# Reshaping a nanobody against an aldolase, change by change

A proline sits where a loop runs into a strand on the surface of the target, 2,4-dihydroxyhept-2-ene-1,7-dioic acid aldolase from Alphaproteobacteria. Its rigid, nonpolar ring lies beside a set of strands carrying both hydrophobic and charged side chains. The binder is a nanobody of 113 residues.

Target sequence, possibly a single domain of the enzyme: MKISESRVETQNAGRYLAQLCKHFAHKLPVELDDTVGSIAFSIGICRLEAQPAALLMRCESPDAAALDQLQTVIADHVARFGWREAPEIVWRSR

Starting nanobody: QVQLQESGGGLVQAGGSLRLSCAASGNTARFKLIGWYRQAPGKEREFVAAISRDGIEGYADSVKGRFTISRDNAKNTVYLQMNSLKPEDTAVYYCASFALTYWGQGTQVTVSS

The two are predicted to dock like this:
Amino acid sequence: MKISESRVETQNAGRYLAQLCKHFAHKLPVELDDTVGSIAFSIGICRLEAQPAALLMRCESPDAAALDQLQTVIADHVARFGWREAPEIVWRSR
Amino acid sequence: QVQLQESGGGLVQAGGSLRLSCAASGNTARFKLIGWYRQAPGKEREFVAAISRDGIEGYADSVKGRFTISRDNAKNTVYLQMNSLKPEDTAVYYCASFALTYWGQGTQVTVSS
Repeated sequence: MKISESRVETQNAGRYLAQLCKHFAHKLPVELDDTVGSIAFSIGICRLEAQPAALLMRCESPDAAALDQLQTVIADHVARFGWREAPEIVWRSR
Repeated sequence: QVQLQESGGGLVQAGGSLRLSCAASGNTARFKLIGWYRQAPGKEREFVAAISRDGIEGYADSVKGRFTISRDNAKNTVYLQMNSLKPEDTAVYYCASFALTYWGQGTQVTVSS
């Protein structure tokens, strides 16, 4: 299992979390519980937590290629939802 | 506290089928997003399949087309139908809530050639 994490500095974490989960809920298994969400992709699991000043994201995948794909999918969607803010997304391997 | 109990594992020949069950007891309000994971000897635990409360299914690429996840919310039970089994499917299979928050004890699946 390969793991990466990101802390995205933003005042809009709650909105990004809700938009991510709502976007995927029709296609993939999703759980959203207030400030914590989980999305199960075929290439890995993404967990998210919305804090007042940050969106915490954690991706887990079976290998590095799958992890890179999952990170890209998540980052692209956050960038799309946050087009006005343009939040910086940096991933850190674990 | 929710408790998860796996069953249905065993020894099967390649090409065979098994059906695993995950029954929840205790605080079943937390029986929402349920996943199956597996761990083979010498390997890390890997995602197999998940199903949401509303019945949306998801599968790892390695099992797509062979495994089917389903749920019976009235019985608080999730099933994993495993068809066309291969020796590489040999592992301990775990049922989990919140994709790793609560784990069952695991059930051994052994696929012989």

Residues are numbered sequentially along each chain, with no antibody numbering scheme. All structures here are computed, and each gain or loss in binding reflects how a prediction model rates the interface, not a measurement.

At the start, the nanobody's Leu33, Ala50, Ser52 and Ile56 surround that proline, the target's Pro29. In the nanobody's framework, Phe47 rests on target Ala40 and Ile45, and Asp61 hydrogen-bonds to target Ser42. Every change is made in the nanobody, and each design is built on and compared with the best so far, called the template.

## Design 1: Gly58 to Trp, Ala99 to Trp and Leu100 to Tyr

Three aromatic side chains go in together. Gly58, in CDR2, grazes the target's Pro29. In CDR3, Ala99 makes a backbone hydrogen bond to target Arg47, which Leu100 touches lightly.

The design scores below the template and is set aside. It has no reliable pose from which to read new contacts. The added bulk may keep the surfaces apart, but no single change can be blamed.

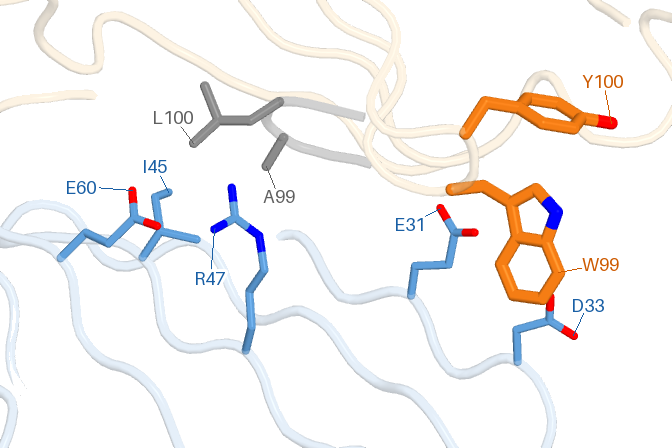
Ala99 to Trp and Leu100 to Tyr, laid onto the template's pose near target Glu31, Ile45 and Arg47, with old side chains gray, new ones orange and target residues blue. Throughout, dashed lines are the polar contacts of just the one model drawn; the description keeps to bonds found in a majority of the models.

## Design 2: Leu33 to Tyr

Leu33, in CDR1, lies against the target's Pro29 and Glu31 and forms a backbone hydrogen bond with Glu31.

Predicted affinity falls sharply, so leucine stays. The model cannot place this variant with confidence. A backbone hydrogen bond requires a close approach, and a long, rigid tyrosine probably needs more room than this spot offers.

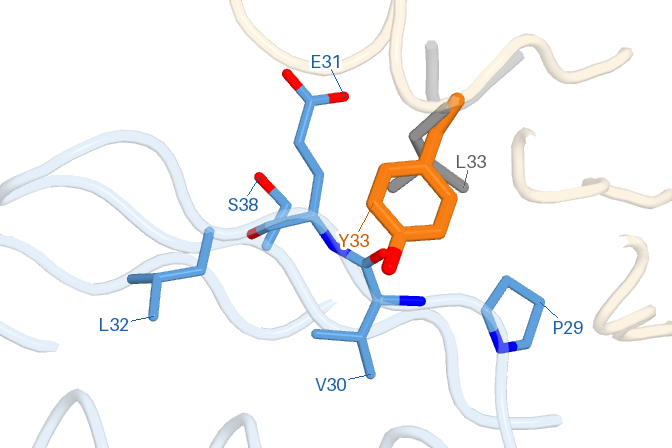
Leu33 to Tyr, laid onto the template's pose beside target Pro29, Val30 and Glu31.

## Design 3: Ala99 to Gly

This change removes the methyl group of Ala99, the CDR3 residue with a backbone hydrogen bond to the target's Arg47.

The variant scores below the template and is dropped, with no dependable pose. Glycine could make the same bond in principle, but it allows the backbone many more shapes, which may loosen this short loop.

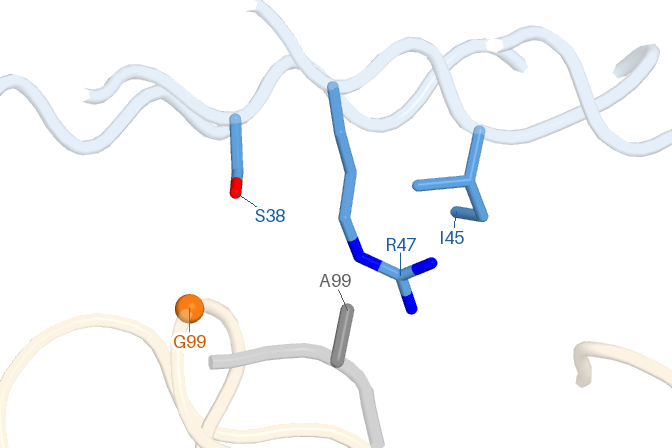
Ala99 to Gly, laid onto the template's pose near target Ser38, Ile45 and Arg47.

## Design 4: Ile56 to Tyr and Tyr59 to Phe

Both positions are in CDR2. Ile56 leans on the target's Leu28 and Pro29, while Tyr59 only brushes target Ser42.

The pair scores far below the template, which stays as it is. No clear binding arrangement emerges. The ring at 56 is the likelier cause, since it replaces a well-packed side chain while position 59 loses only a hydroxyl, but this design cannot separate the two.

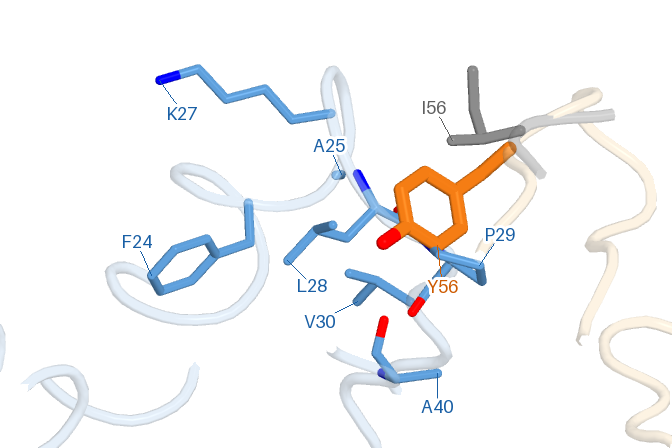
Ile56 to Tyr, laid onto the template's pose by target Lys27, Leu28 and Pro29.

## Design 5: Leu33 to Val

Leu33, with its packing on the target's Pro29 and Glu31 and its backbone bond to Glu31, becomes one carbon shorter.

Predicted affinity rises, and this design becomes the template. Val33 keeps the contact with Pro29 but gives up those with Glu31, and the nanobody's Ser52 and Ile56 no longer pack on Pro29. In exchange, its Tyr37 meets target Ile45, and its Phe98 gains target Ile39 and Ala40. The shorter side chain seems to let the nanobody settle against the hydrophobic part of the strands, so a small change can alter contacts well beyond its own position.

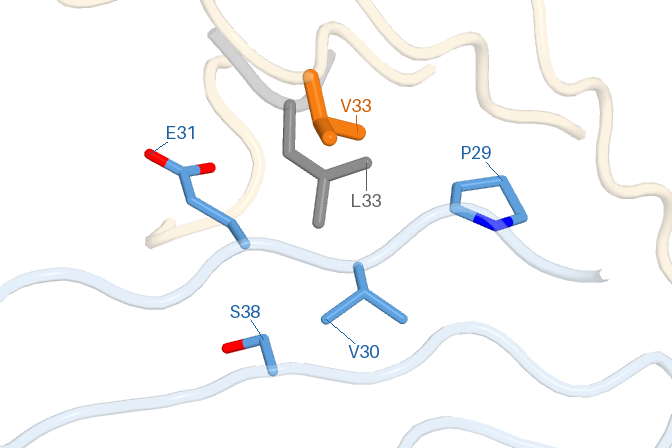
Leu33 to Val, with target Pro29, Val30, Glu31 and Ser38.

## Design 6: Ala50 to Val, Phe98 to Tyr and Leu100 to Glu

Ala50, in CDR2, sits on the target's Pro29. In CDR3, Phe98 now spans target Glu31, Ser38, Ile39, Ala40 and Ile45 and makes a backbone hydrogen bond to Arg47, while Leu100 rests against that arginine.

A steep fall in predicted affinity rules out the combination, and its pose is uncertain. Valine might crowd the proline, or the tyrosine hydroxyl might be buried without a partner. The glutamate's role cannot be judged from this design.

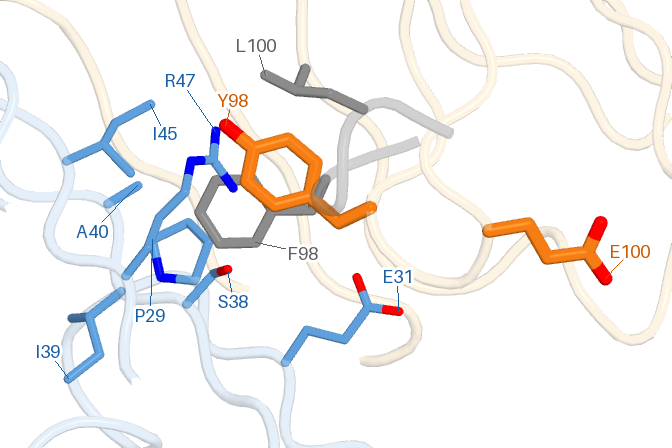
Phe98 to Tyr and Leu100 to Glu, laid onto the template's pose near target Glu31, Ala40, Ile45 and Arg47.

## Design 7: Ile56 to Tyr, Glu57 to Trp and Tyr59 to Gln

In the current template, Ile56 packs against the target's Lys27 and Leu28. Its CDR2 neighbors make only light contact, Glu57 with target Lys27 and Pro29, and Tyr59 with target Ser42.

This design lands far below the template and is discarded, again without a trustworthy pose. Both designs carrying Tyr56 have now fared poorly, which suggests that a ring fits badly there, although other changes accompany it each time.

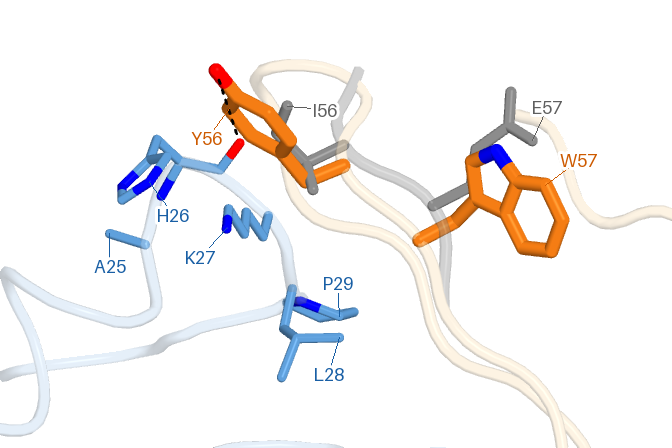
Ile56 to Tyr and Glu57 to Trp, beside the target's stretch from Ala25 to Pro29.

## Design 8: Glu57 to Asp

Glu57, which skims the target's Lys27 and Pro29, is shortened while keeping its negative charge.

Predicted affinity falls, and glutamate is retained. Asp57 makes the same faint contacts. Elsewhere, the nanobody's Ile56 gains target His26, while its Tyr37 loses target Ile45. A subtle shift away from the strands may be responsible, but the contacts at 57 offer no explanation.

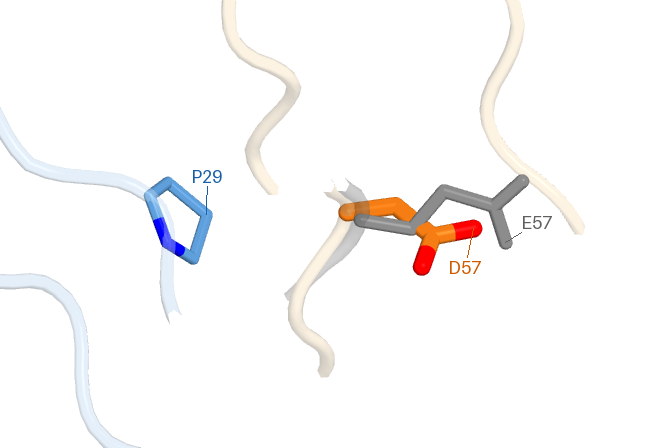
Glu57 to Asp, near target Pro29.

## Design 9: Leu100 to Glu

Leu100 lies against the target's Arg47, and this time glutamate replaces it with no other change.

The design scores above the template and takes its place. Glu100 still packs on Arg47 and adds a salt bridge to it, which likely outweighs repulsion from the target's nearby Glu60. The fall in design 6 therefore points to Val50, Tyr98 or the way the changes combine. A useful change can be hidden by its companions.

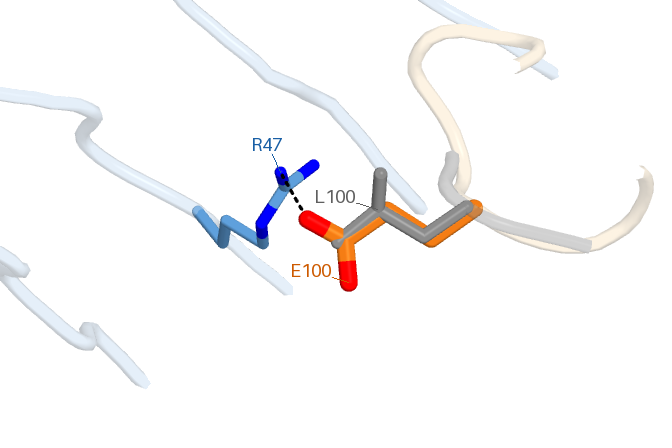
Leu100 to Glu, with target Arg47.

## Design 10: Ile56 to His

Ile56, still resting on the target's Lys27 and Leu28, is exchanged for a small, polar aromatic residue.

Predicted affinity drops a long way, so isoleucine remains. The model finds no convincing pose. Because this change stands alone, it shows that position 56 is sensitive. Together with the tyrosine designs, it suggests that this target loop suits an aliphatic side chain better than a flat ring with a polar group.

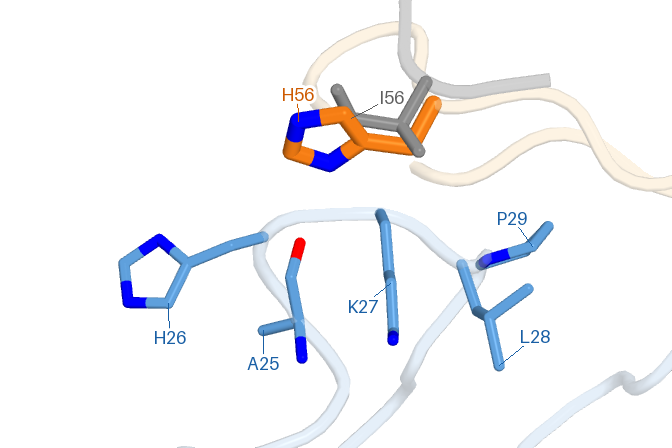
Ile56 to His, beside target His26, Lys27, Leu28 and Pro29.

## Design 11: Tyr59 to His and Ala99 to Ser

Both residues now make only glancing contact, Tyr59 with the target's Ser42 and Ala99 with its Glu31 and Arg47.

Together the changes score above the template, and both are carried forward. His59 and Ser99 touch the same residues just as lightly, so the contacts do not explain the gain, and neither change can take the credit alone. Serine does stay small while keeping the beta carbon that glycine lacks.

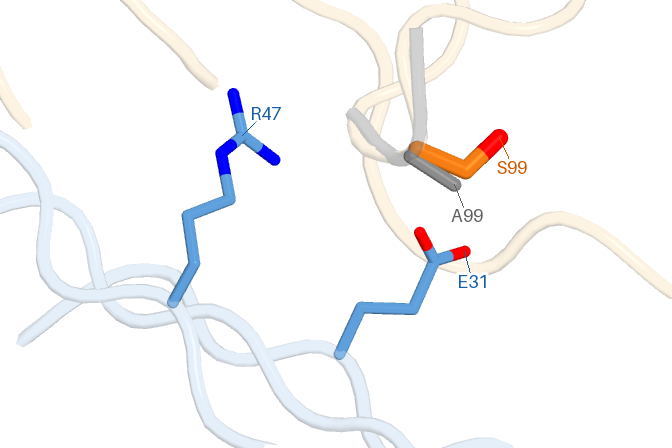
Ala99 to Ser, with target Glu31 and Arg47.

## Design 12: Gly58 to Pro and Phe98 to Leu

Gly58 has only a slight contact with the target's Pro29. Phe98 covers target Glu31, Ser38, Ile39, Ala40 and Ile45, with its backbone bonded to Arg47.

The result is far below the template, and neither change is kept. There is no firm pose to inspect. Leucine may cover the strands less fully than a phenyl ring, and proline may distort the CDR2 backbone. Either could account for the loss.

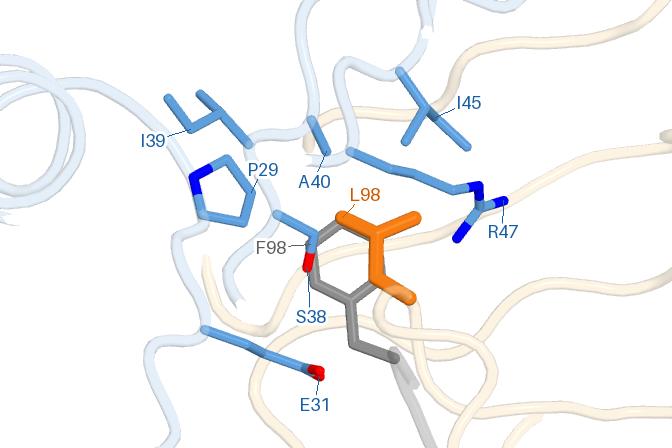
Phe98 to Leu, among target Glu31, Ser38, Ile39, Ala40, Ile45 and Arg47.

## Design 13: Phe31 to Ile, Lys32 to Arg and Gly58 to Glu

In CDR1, Phe31 has no consistent contact with the target, and Lys32 just reaches target Glu31. In CDR2, Gly58 still only grazes target Pro29.

Predicted affinity rises, making this the new template. The nanobody's Ile31 lightly touches target Glu31, and both Arg32 and Val33 make backbone hydrogen bonds to that glutamate. Val33 also packs on target Pro29 and Val30. Glu58 stretches across target Leu28, Pro29, Phe41 and Ser42 without forming a salt bridge, so its flexible chain may simply fill space that glycine leaves empty. Closer strand contact and fuller packing are both plausible reasons, and the credit belongs to the three changes as a set.

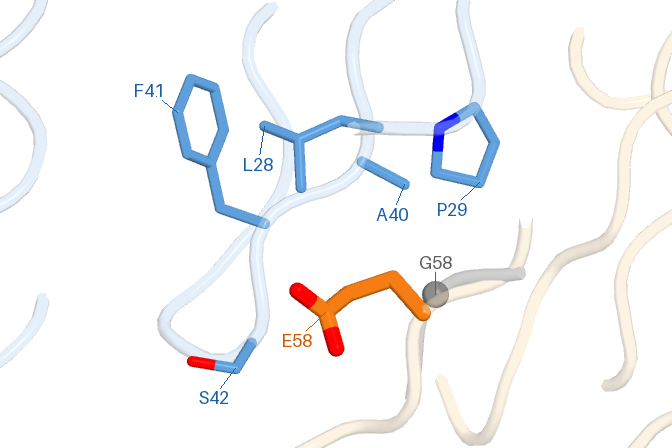
Gly58 to Glu, with target Leu28, Pro29, Phe41 and Ser42.

## Design 14: Val33 to Ala

Val33 now packs along the target's Pro29, Val30 and Glu31 and has a backbone bond to Glu31. Alanine trims it by two methyl groups.

The variant scores far below the template, so valine stays. Ala33 keeps the hydrogen bond but loses the packing, and a new contact between the nanobody's Arg32 and target Glu31 does not compensate. The position appears to select for size, with alanine too small, leucine somewhat long and tyrosine much too large.

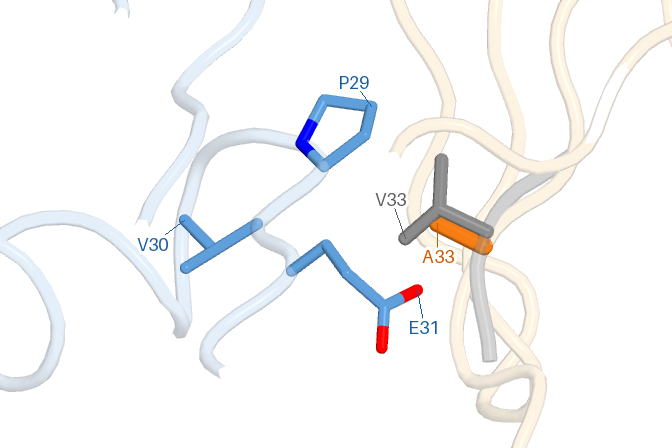
Val33 to Ala, with target Pro29, Val30 and Glu31.

## Design 15: Ile56 to Val

Ile56 at this stage lies along the target's His26, Lys27 and Leu28. Valine has the same branching with one carbon fewer.

Predicted affinity is essentially unchanged, and the template keeps isoleucine. Val56 holds on to Lys27 and Leu28 and trades His26 for Pro29. Set against histidine and tyrosine, this suggests that branched, nonpolar character matters more here than exact length.

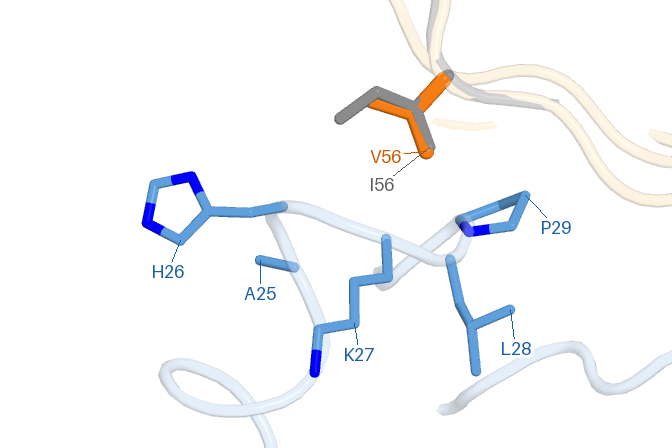
Ile56 to Val, beside target His26, Lys27, Leu28 and Pro29.

## Design 16: Ile51 to Leu

Ile51, in CDR2, is in marginal contact with the target's Pro29. Leucine has the same atoms but branches farther from the backbone.

The design scores below the template and is not adopted. Leu51 touches Pro29 just as faintly, so the contacts leave the fall unexplained. This position usually faces into a nanobody's core, and isoleucine may support CDR2 better.

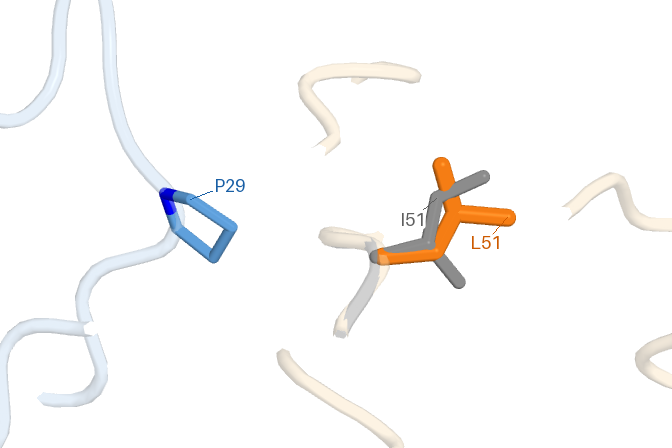
Ile51 to Leu, near target Pro29.

## The resulting nanobody

Design 13 is the best overall. It scores far above the starting nanobody, and its interface is predicted with confidence. It carries Phe31 to Ile, Lys32 to Arg, Leu33 to Val, Gly58 to Glu, Tyr59 to His, Ala99 to Ser and Leu100 to Glu.

Final sequence: QVQLQESGGGLVQAGGSLRLSCAASGNTARIRVIGWYRQAPGKEREFVAAISRDGIEEHADSVKGRFTISRDNAKNTVYLQMNSLKPEDTAVYYCASFSETYWGQGTQVTVSS

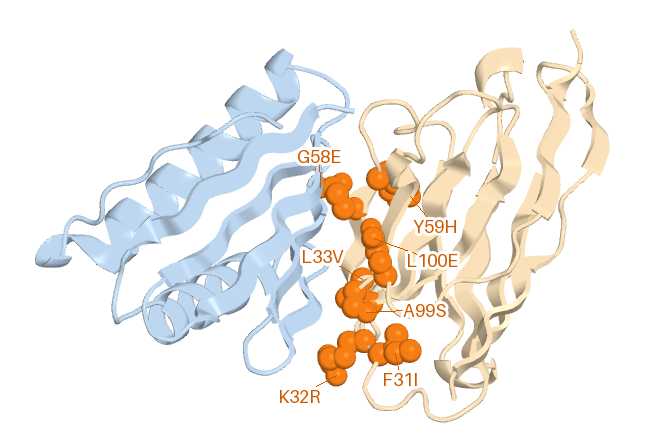
The whole final complex, with the target pale blue, the nanobody pale orange and the side chains that differ from the start shown as orange spheres.

## What this target wants from a binder

Around the target's Pro29, the predictions favor compact, nonpolar side chains. Valine is the best fit tried at binder position 33, where it joins Arg32 in making backbone hydrogen bonds to target Glu31. Isoleucine or valine at 56 suits the loop around target Lys27 and Leu28. Ala50 rests on the proline, and Glu58, which arrives with two other changes, bridges from it to target Phe41 and Ser42.

Over the target's Ala40 and Ile45, the favored design keeps the binder's Phe47 and Phe98, although no single change tests either. At the polar edges, the binder's Asp61 hydrogen-bonds to target Ser42, and the predictions prefer glutamate to leucine at 100, where it pairs with target Arg47.

The predictions argue against tyrosine or alanine at binder position 33, histidine and probably tyrosine at 56, glycine at 99, and adding several bulky aromatics at once. Even positions with little target contact call for care, since leucine at 51 and aspartate at 57 each lower predicted affinity.